# Side-chain recognition between an antibody Fv and a GIY-YIG nuclease family protein

The target is a bacterial GIY-YIG nuclease family protein.

Target sequence: MRRHRYFVYILSNKYDTTLYIGFTNDLRRRLTEHREKLSEFSSKYRLTKLVYFEEHQYVLNARQRERTLKHWNREWKDKLVSDVNPDWRDLSDQIPLD

Starting Fv: VH: QVQLQESGPGLVKPSETLSLTCTVSGFPVTSASMHWVRQAPGKGLEWLGVINPKGKPTYNTPFTSRLTISVDTSKNQFSLKLSSVTAADTAVYYCARFWAAAFDHWGQGTLVTVSS VL: EIVLTQSPDFQSVTPKEKVTITCRASQSVGAFLHWYQQKPDQSPKLLIKHATLLQSGIPSRFSGSGSGTDFTLTINSLEAEDAATYYCQQTVKLPNTFGQGTKLEIK

Every structure and outcome here reflects a computed view of the interface, and none is a laboratory measurement.

## The heavy-chain loop beside target Asp83

Introduced into the binder, heavy p.Ala101Arg (numbered sequentially along each chain) compromises the predicted affinity. The original alanine, in CDR-H3, only grazes target Asp83. Arginine might seem a natural partner for that carboxylate, but the variant has no reliable modeled pose. One possible reason is that its long, positive side chain is unwelcome near target Lys79.

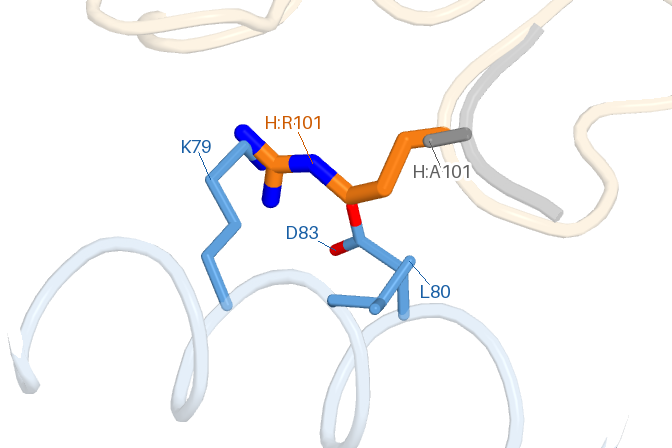
Heavy p.Ala101Arg is laid onto the earlier pose, with the old side chain gray, the new one orange, and target Lys79, Leu80 and Asp83 blue. Dashes in these pictures mark polar contacts in a single prediction; the text goes by what most predictions agree on, which may be fewer bonds.

## The light chain at target Trp72 and Trp76

Placed in the starting design, light p.Ala31Ile seems unfavorable to predicted binding. Light Ala31, in CDR-L1, rests against target Trp72 and Trp76, whereas the isoleucine variant cannot be positioned with confidence. Both side chains are nonpolar, so the difficulty may lie in fitting a branched shape against the two rings.

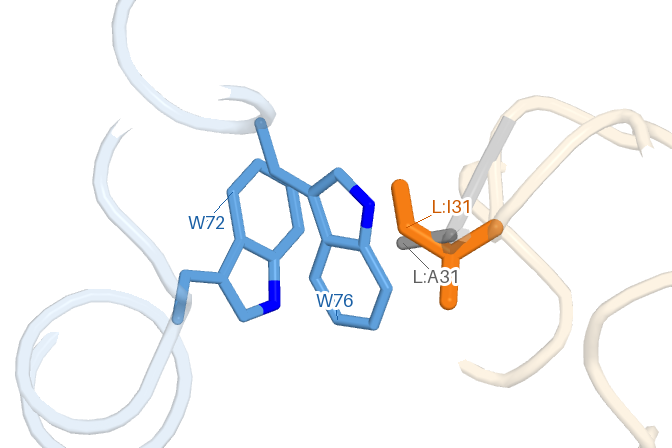
Light p.Ala31Ile is shown with target Trp72 and Trp76.

The light p.Ala31Ser variant shows a predicted loss of affinity. Alanine's contact with the two target tryptophans again gives way to an uncertain pose. Serine adds little bulk, which suggests that polarity matters too: a hydroxyl is costly to bury without a hydrogen-bond partner.

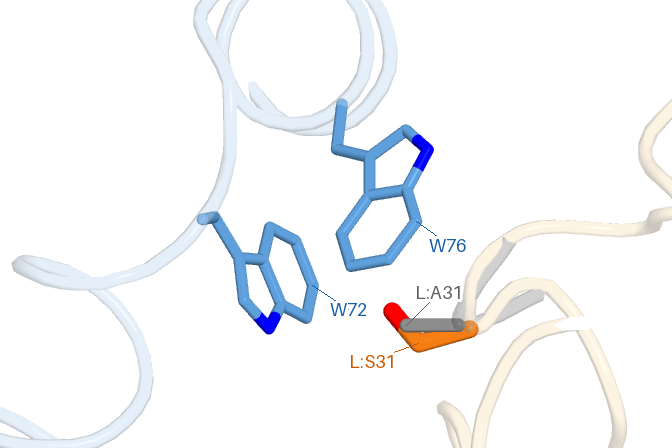
Light p.Ala31Ser is laid onto the earlier pose beside target Trp72 and Trp76.

Modeling suggests that, upon light p.Gly30Ile, the binder loses affinity for the target. This CDR-L1 glycine makes only glancing contact with target Trp76, and no dependable pose emerges with isoleucine. The loop may need glycine's small size or its freedom to adopt unusual backbone angles.

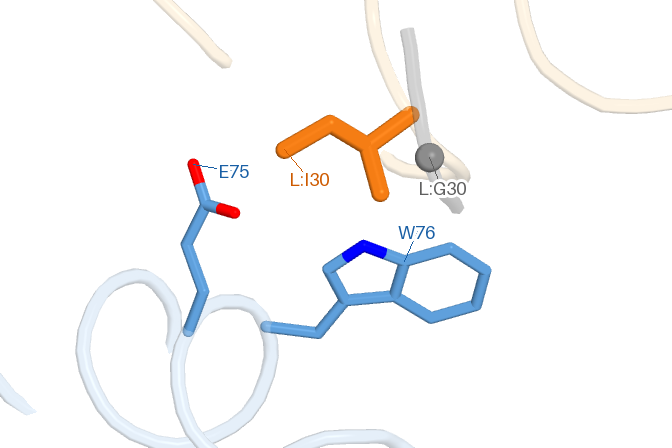
Light p.Gly30Ile is shown with target Glu75 and Trp76.

Were the binder to take on light p.His50Ile, the expected result would be weaker binding. Light His50, in CDR-L2, hydrogen-bonds to target Arg65 and lies against target Trp72. An isoleucine side chain cannot make that bond, which may be why the variant finds no convincing placement. The starting design remains the best so far.

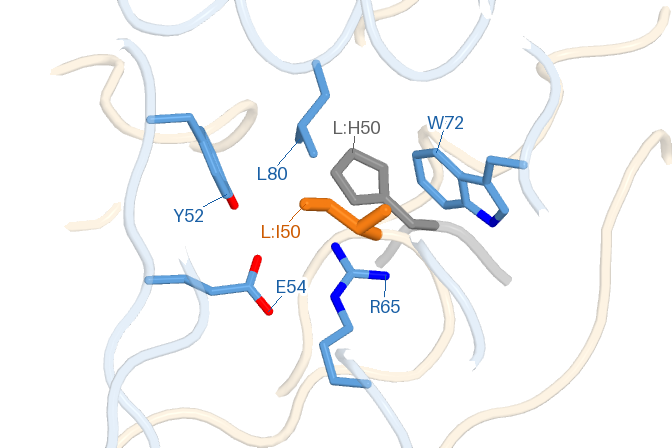
Light p.His50Ile is shown with target Tyr52, Glu54, Arg65, Trp72 and Leu80.

Introduced into the binder, light p.Ala31Pro improves the predicted affinity. Proline touches target Trp72 and Trp76 just as alanine does. More compact than isoleucine and less polar than serine, its ring plausibly suits the aromatic faces while steadying the loop. Elsewhere, heavy Lys54 gains contact with target Pro86 and Asp87, and light Lys49 approaches the like charge of target Arg65, so the effect may not be purely local. The swap is carried forward.

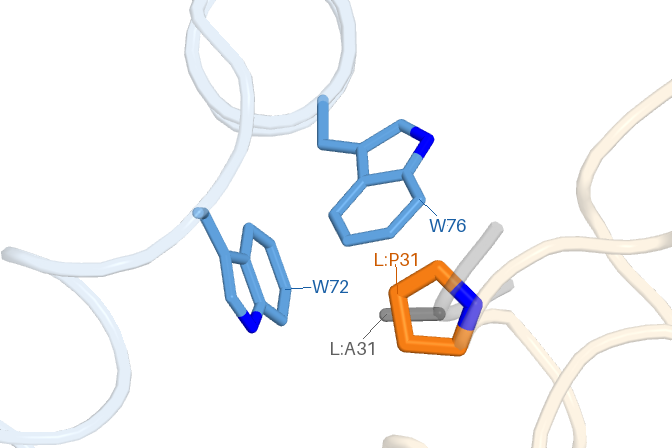
Light p.Ala31Pro is shown with target Trp72 and Trp76.

## CDR-H3 and the target Asp83 carboxylate

Placed in the best design so far, heavy p.Phe98Gln seems strongly favorable to predicted binding. Phenylalanine presses against target Asp83 without offering it a polar partner. Glutamine keeps the contact and adds a hydrogen bond, and the backbones of heavy Ala100 and Ala101 now bond to the same aspartate. Surrounding the carboxylate with donors probably repays the cost of removing its water. Heavy Lys54 loses its contacts with target Pro86 and Asp87, including a salt bridge to the latter. The glutamine is kept alongside light Pro31.

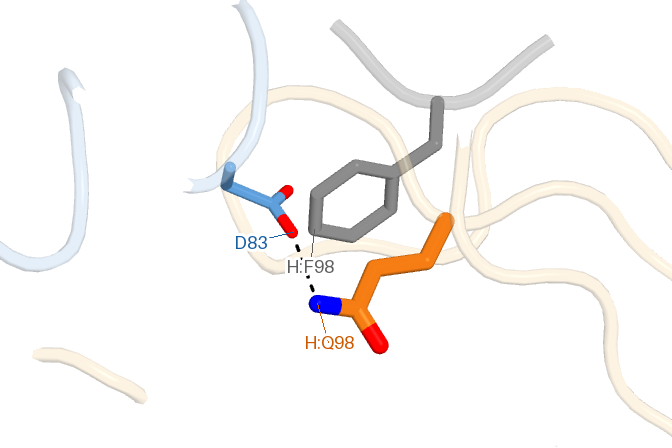
Heavy p.Phe98Gln is shown with target Asp83.

## The light-chain loops from target Arg65 to Lys79

The light p.His50Tyr variant shows a large predicted loss of affinity. Tyrosine lies against target Arg65, Trp72 and Leu80 but lacks histidine's hydrogen bond to Arg65. The binder shifts, and target Asp83 loses its packing with heavy Gln98 and its bonds to the CDR-H3 backbone, although heavy Lys54 regains the salt bridge to target Asp87. A larger ring on one chain apparently disturbs the grip of the other.

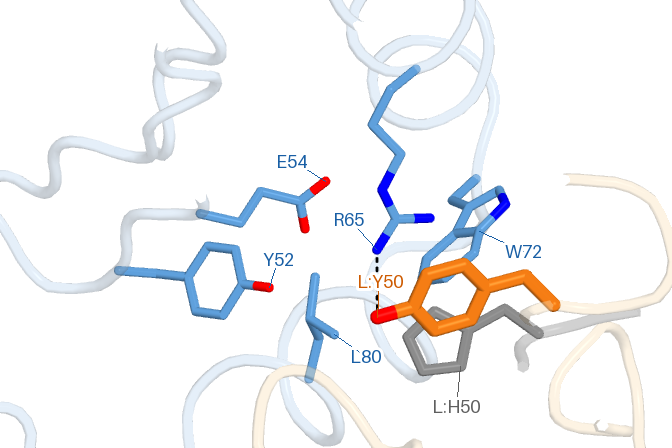
Light p.His50Tyr is shown with target Tyr52, Glu54, Arg65, Trp72 and Leu80.

Modeling suggests that light p.Leu53Lys costs the binder affinity. The CDR-L2 leucine rests on target Arg65, while lysine also reaches target Glu54 and His56. It forms no salt bridge with the glutamate, however, and placing a positive charge beside the arginine probably outweighs the broader contact.

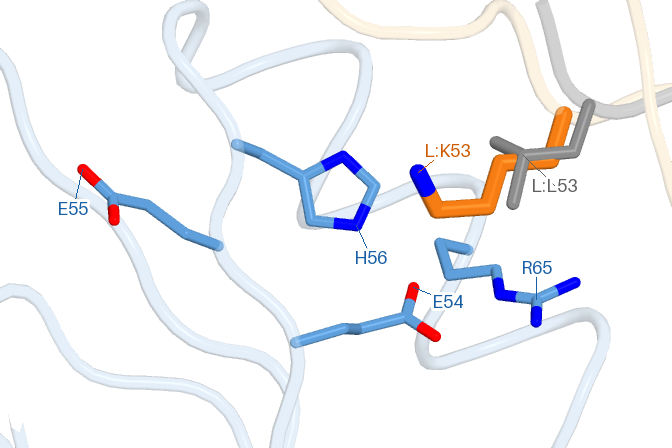
Light p.Leu53Lys is shown with target Glu54, Glu55, His56 and Arg65.

Were the binder to take on light p.Gly30Met, predicted binding would weaken. Where glycine scarcely meets target Trp76, methionine settles against it and adds a backbone hydrogen bond. These contacts do not explain the loss, though the result agrees with the isoleucine trial in suggesting that the loop prefers glycine.

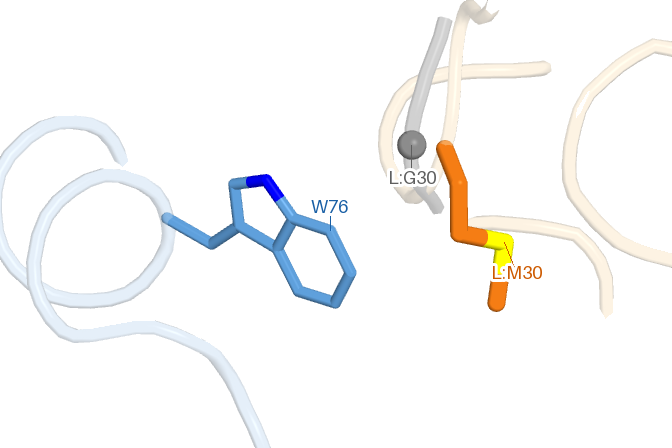
Light p.Gly30Met is shown with target Trp76.

Introduced into the binder, light p.Thr91Ser leaves the predicted affinity about the same. Either residue at this CDR-L3 position bonds to target Lys79 through the backbone, so threonine's extra methyl group appears to matter little. The best design so far keeps threonine.

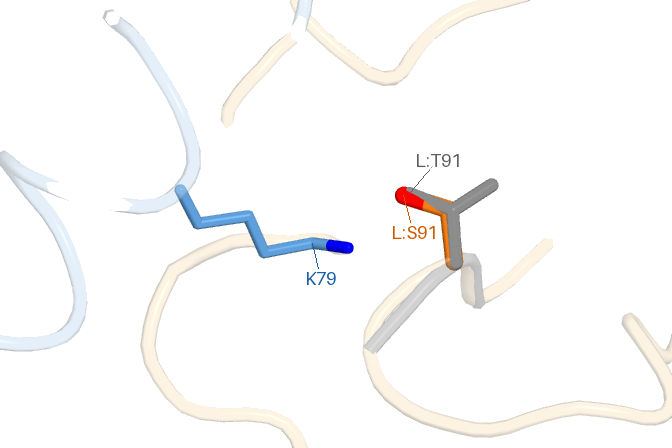
Light p.Thr91Ser is shown with target Lys79.

In the best design so far, light p.His50Val seems unfavorable to modeled binding. Valine preserves the contact with target Trp72 but gives up the hydrogen bond to target Arg65. The Fv moves, and heavy Ala100 and Ala101 lose their backbone bonds to target Asp83. Heavy Ser33 now bonds to that aspartate's backbone, and heavy Pro53 and Lys54 meet target Val84 and Pro86, respectively, apparently without making up the difference.

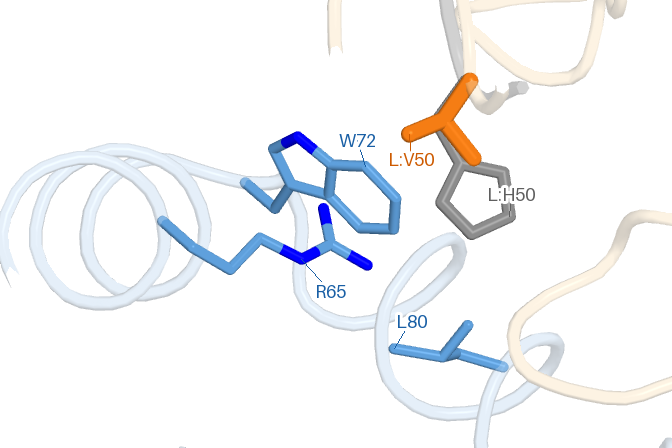
Light p.His50Val is shown with target Arg65, Trp72 and Leu80.

## Along the target helix from Trp76 to Val84

The heavy p.Ala100Asn variant shows a steep fall in predicted affinity. Alanine bonds to target Asp83 through its backbone, whereas asparagine instead touches and hydrogen-bonds to target Tyr52. Heavy Ala101 also loses its bond to the aspartate, while heavy Lys54 pairs with target Asp87. The new side chain may draw CDR-H3 out of a more valuable arrangement.

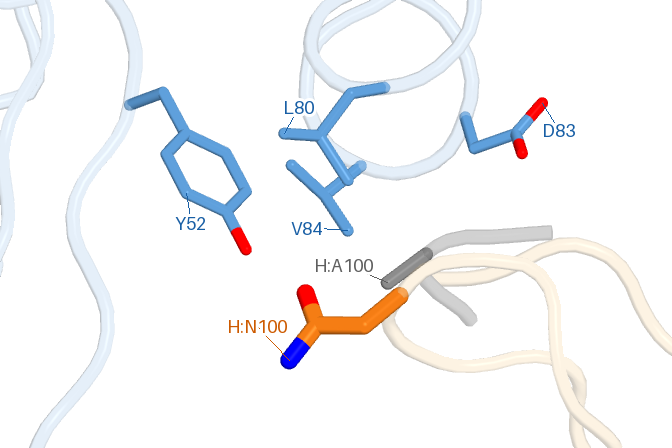
Heavy p.Ala100Asn is shown with target Tyr52, Leu80, Asp83 and Val84.

Modeling suggests that, upon light p.Phe32Arg, the binder loses a great deal of affinity. This CDR-L1 phenylalanine nestles among target Trp72, Trp76 and Lys79, and with arginine no trustworthy pose is found. The likely cause is the removal of an aromatic anchor, compounded by a positive charge near the target lysine.

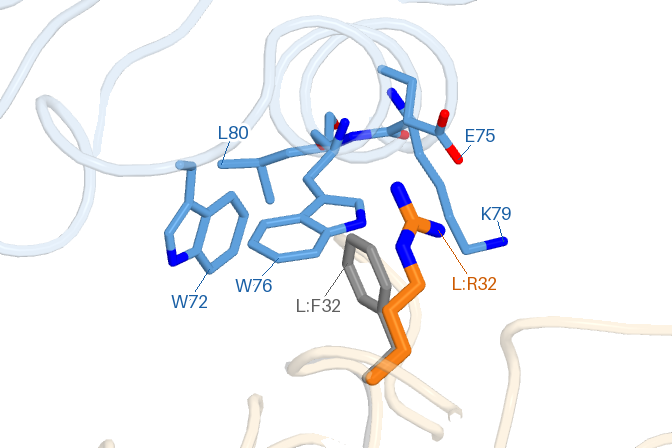
Light p.Phe32Arg is laid onto the earlier pose among target Trp72, Glu75, Trp76, Lys79 and Leu80.

Were the binder to take on heavy p.Trp99Tyr, little change in binding would be expected. Both aromatic residues cover target Val84 from CDR-H3, so the smaller ring seems sufficient for this nonpolar contact. Tryptophan stays in the best design so far.

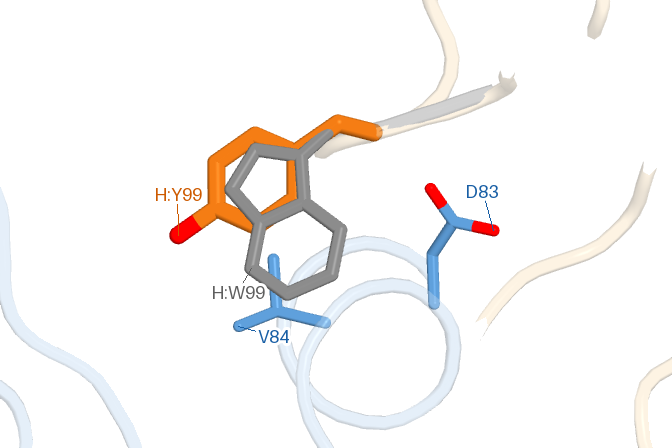
Heavy p.Trp99Tyr is shown with target Asp83 and Val84.

## The surroundings of target Arg65 and Asp83

Introduced into the binder, light p.Leu53Tyr severely compromises the predicted affinity. Leucine contacts target Arg65, and tyrosine extends this to target Asn61 and His56, with a hydrogen bond to the histidine. Yet the pose changes, and heavy Ala100 and Ala101 release target Asp83. Heavy Ser33 bonds to that residue's backbone and heavy Lys54 forms a salt bridge with target Asp87, but these seem poor substitutes.

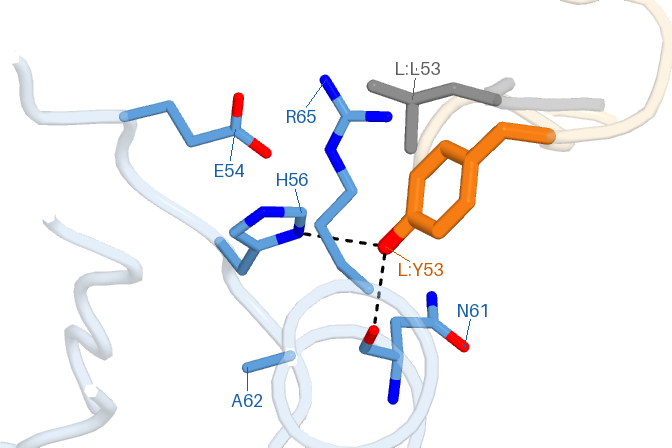
Light p.Leu53Tyr is shown with target Glu54, His56, Asn61, Ala62 and Arg65.

Placed in the best design so far, heavy p.Ala101Leu seems favorable to predicted binding. Leucine retains alanine's backbone bond to target Asp83 and adds packing against both that residue and target Lys79. The backbone bond to the lysine passes from light Thr91 to light Val92. Leucine probably fills spare room without the charge that arginine brings, although arginine was tried only in the starting design. The swap is carried forward.

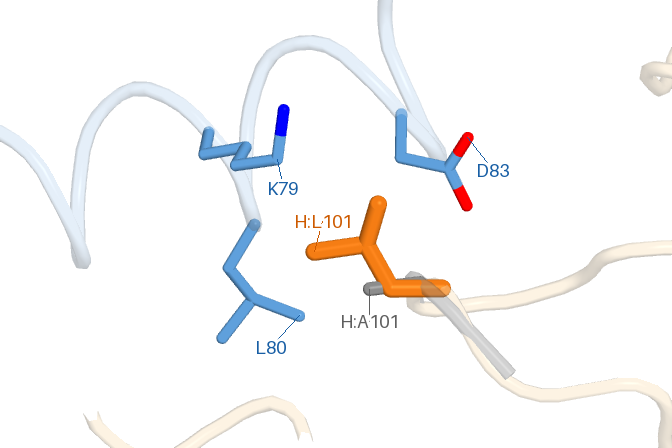
Heavy p.Ala101Leu is shown with target Lys79, Leu80 and Asp83.

The light p.Leu53Lys variant of this updated design shows a predicted loss of affinity. This time lysine, like leucine, contacts only target Arg65. With the partner unchanged, repulsion between the positive charges remains a reasonable explanation, and leucine is retained.

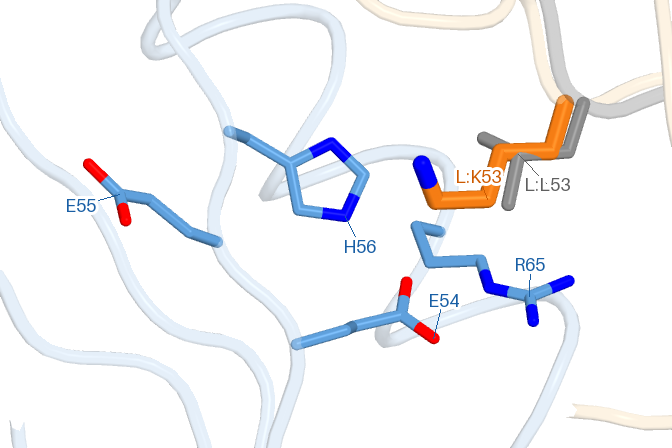
Light p.Leu53Lys is shown beside target Glu54, Glu55, His56 and Arg65.

## The interface as a whole

The best design overall combines light p.Ala31Pro, heavy p.Phe98Gln and heavy p.Ala101Leu. It has a confidently modeled interface and is predicted to bind far better than the starting Fv.

Final Fv: VH: QVQLQESGPGLVKPSETLSLTCTVSGFPVTSASMHWVRQAPGKGLEWLGVINPKGKPTYNTPFTSRLTISVDTSKNQFSLKLSSVTAADTAVYYCARQWALAFDHWGQGTLVTVSS VL: EIVLTQSPDFQSVTPKEKVTITCRASQSVGPFLHWYQQKPDQSPKLLIKHATLLQSGIPSRFSGSGSGTDFTLTINSLEAEDAATYYCQQTVKLPNTFGQGTKLEIK

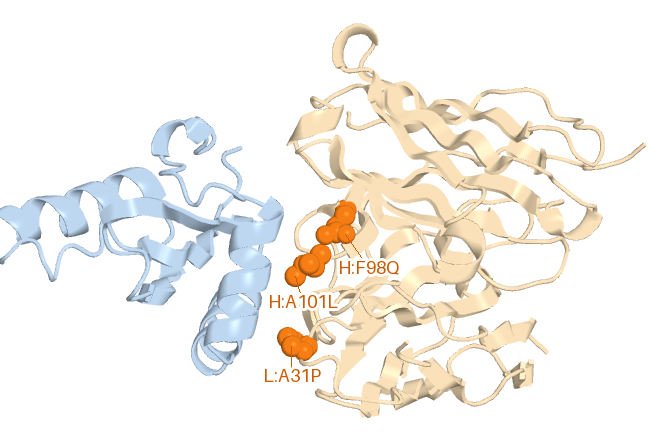
The whole final complex is shown with the target pale blue, the binder pale orange, and the side chains that differ from the start as orange spheres.

On the heavy chain, the predictions favor a CDR-H3 that surrounds target Asp83 with hydrogen bonds, from the side chain of Gln98 and the backbone at positions 100 and 101. They prefer a small alanine at heavy 100 and a nonpolar leucine at heavy 101, while either tryptophan or tyrosine at heavy 99 serves to cover target Val84.

On the light chain, they favor glycine at 30, a compact proline at 31 and an aromatic phenylalanine at 32, facing target Trp72 and Trp76. Target Arg65 is best met by a hydrogen bond from light His50 and uncharged packing from light Leu53. Light Val92 supplies packing and a backbone bond to target Lys79, and light 91 accepts threonine or serine.

The predictions discourage new positive side chains beside target Arg65 or Lys79, bulk at light 30, and branched or polar residues at light 31. They also weigh against buying extra contacts at the expense of the CDR-H3 backbone bonds to target Asp83, since every variant that makes this trade is predicted to bind less well.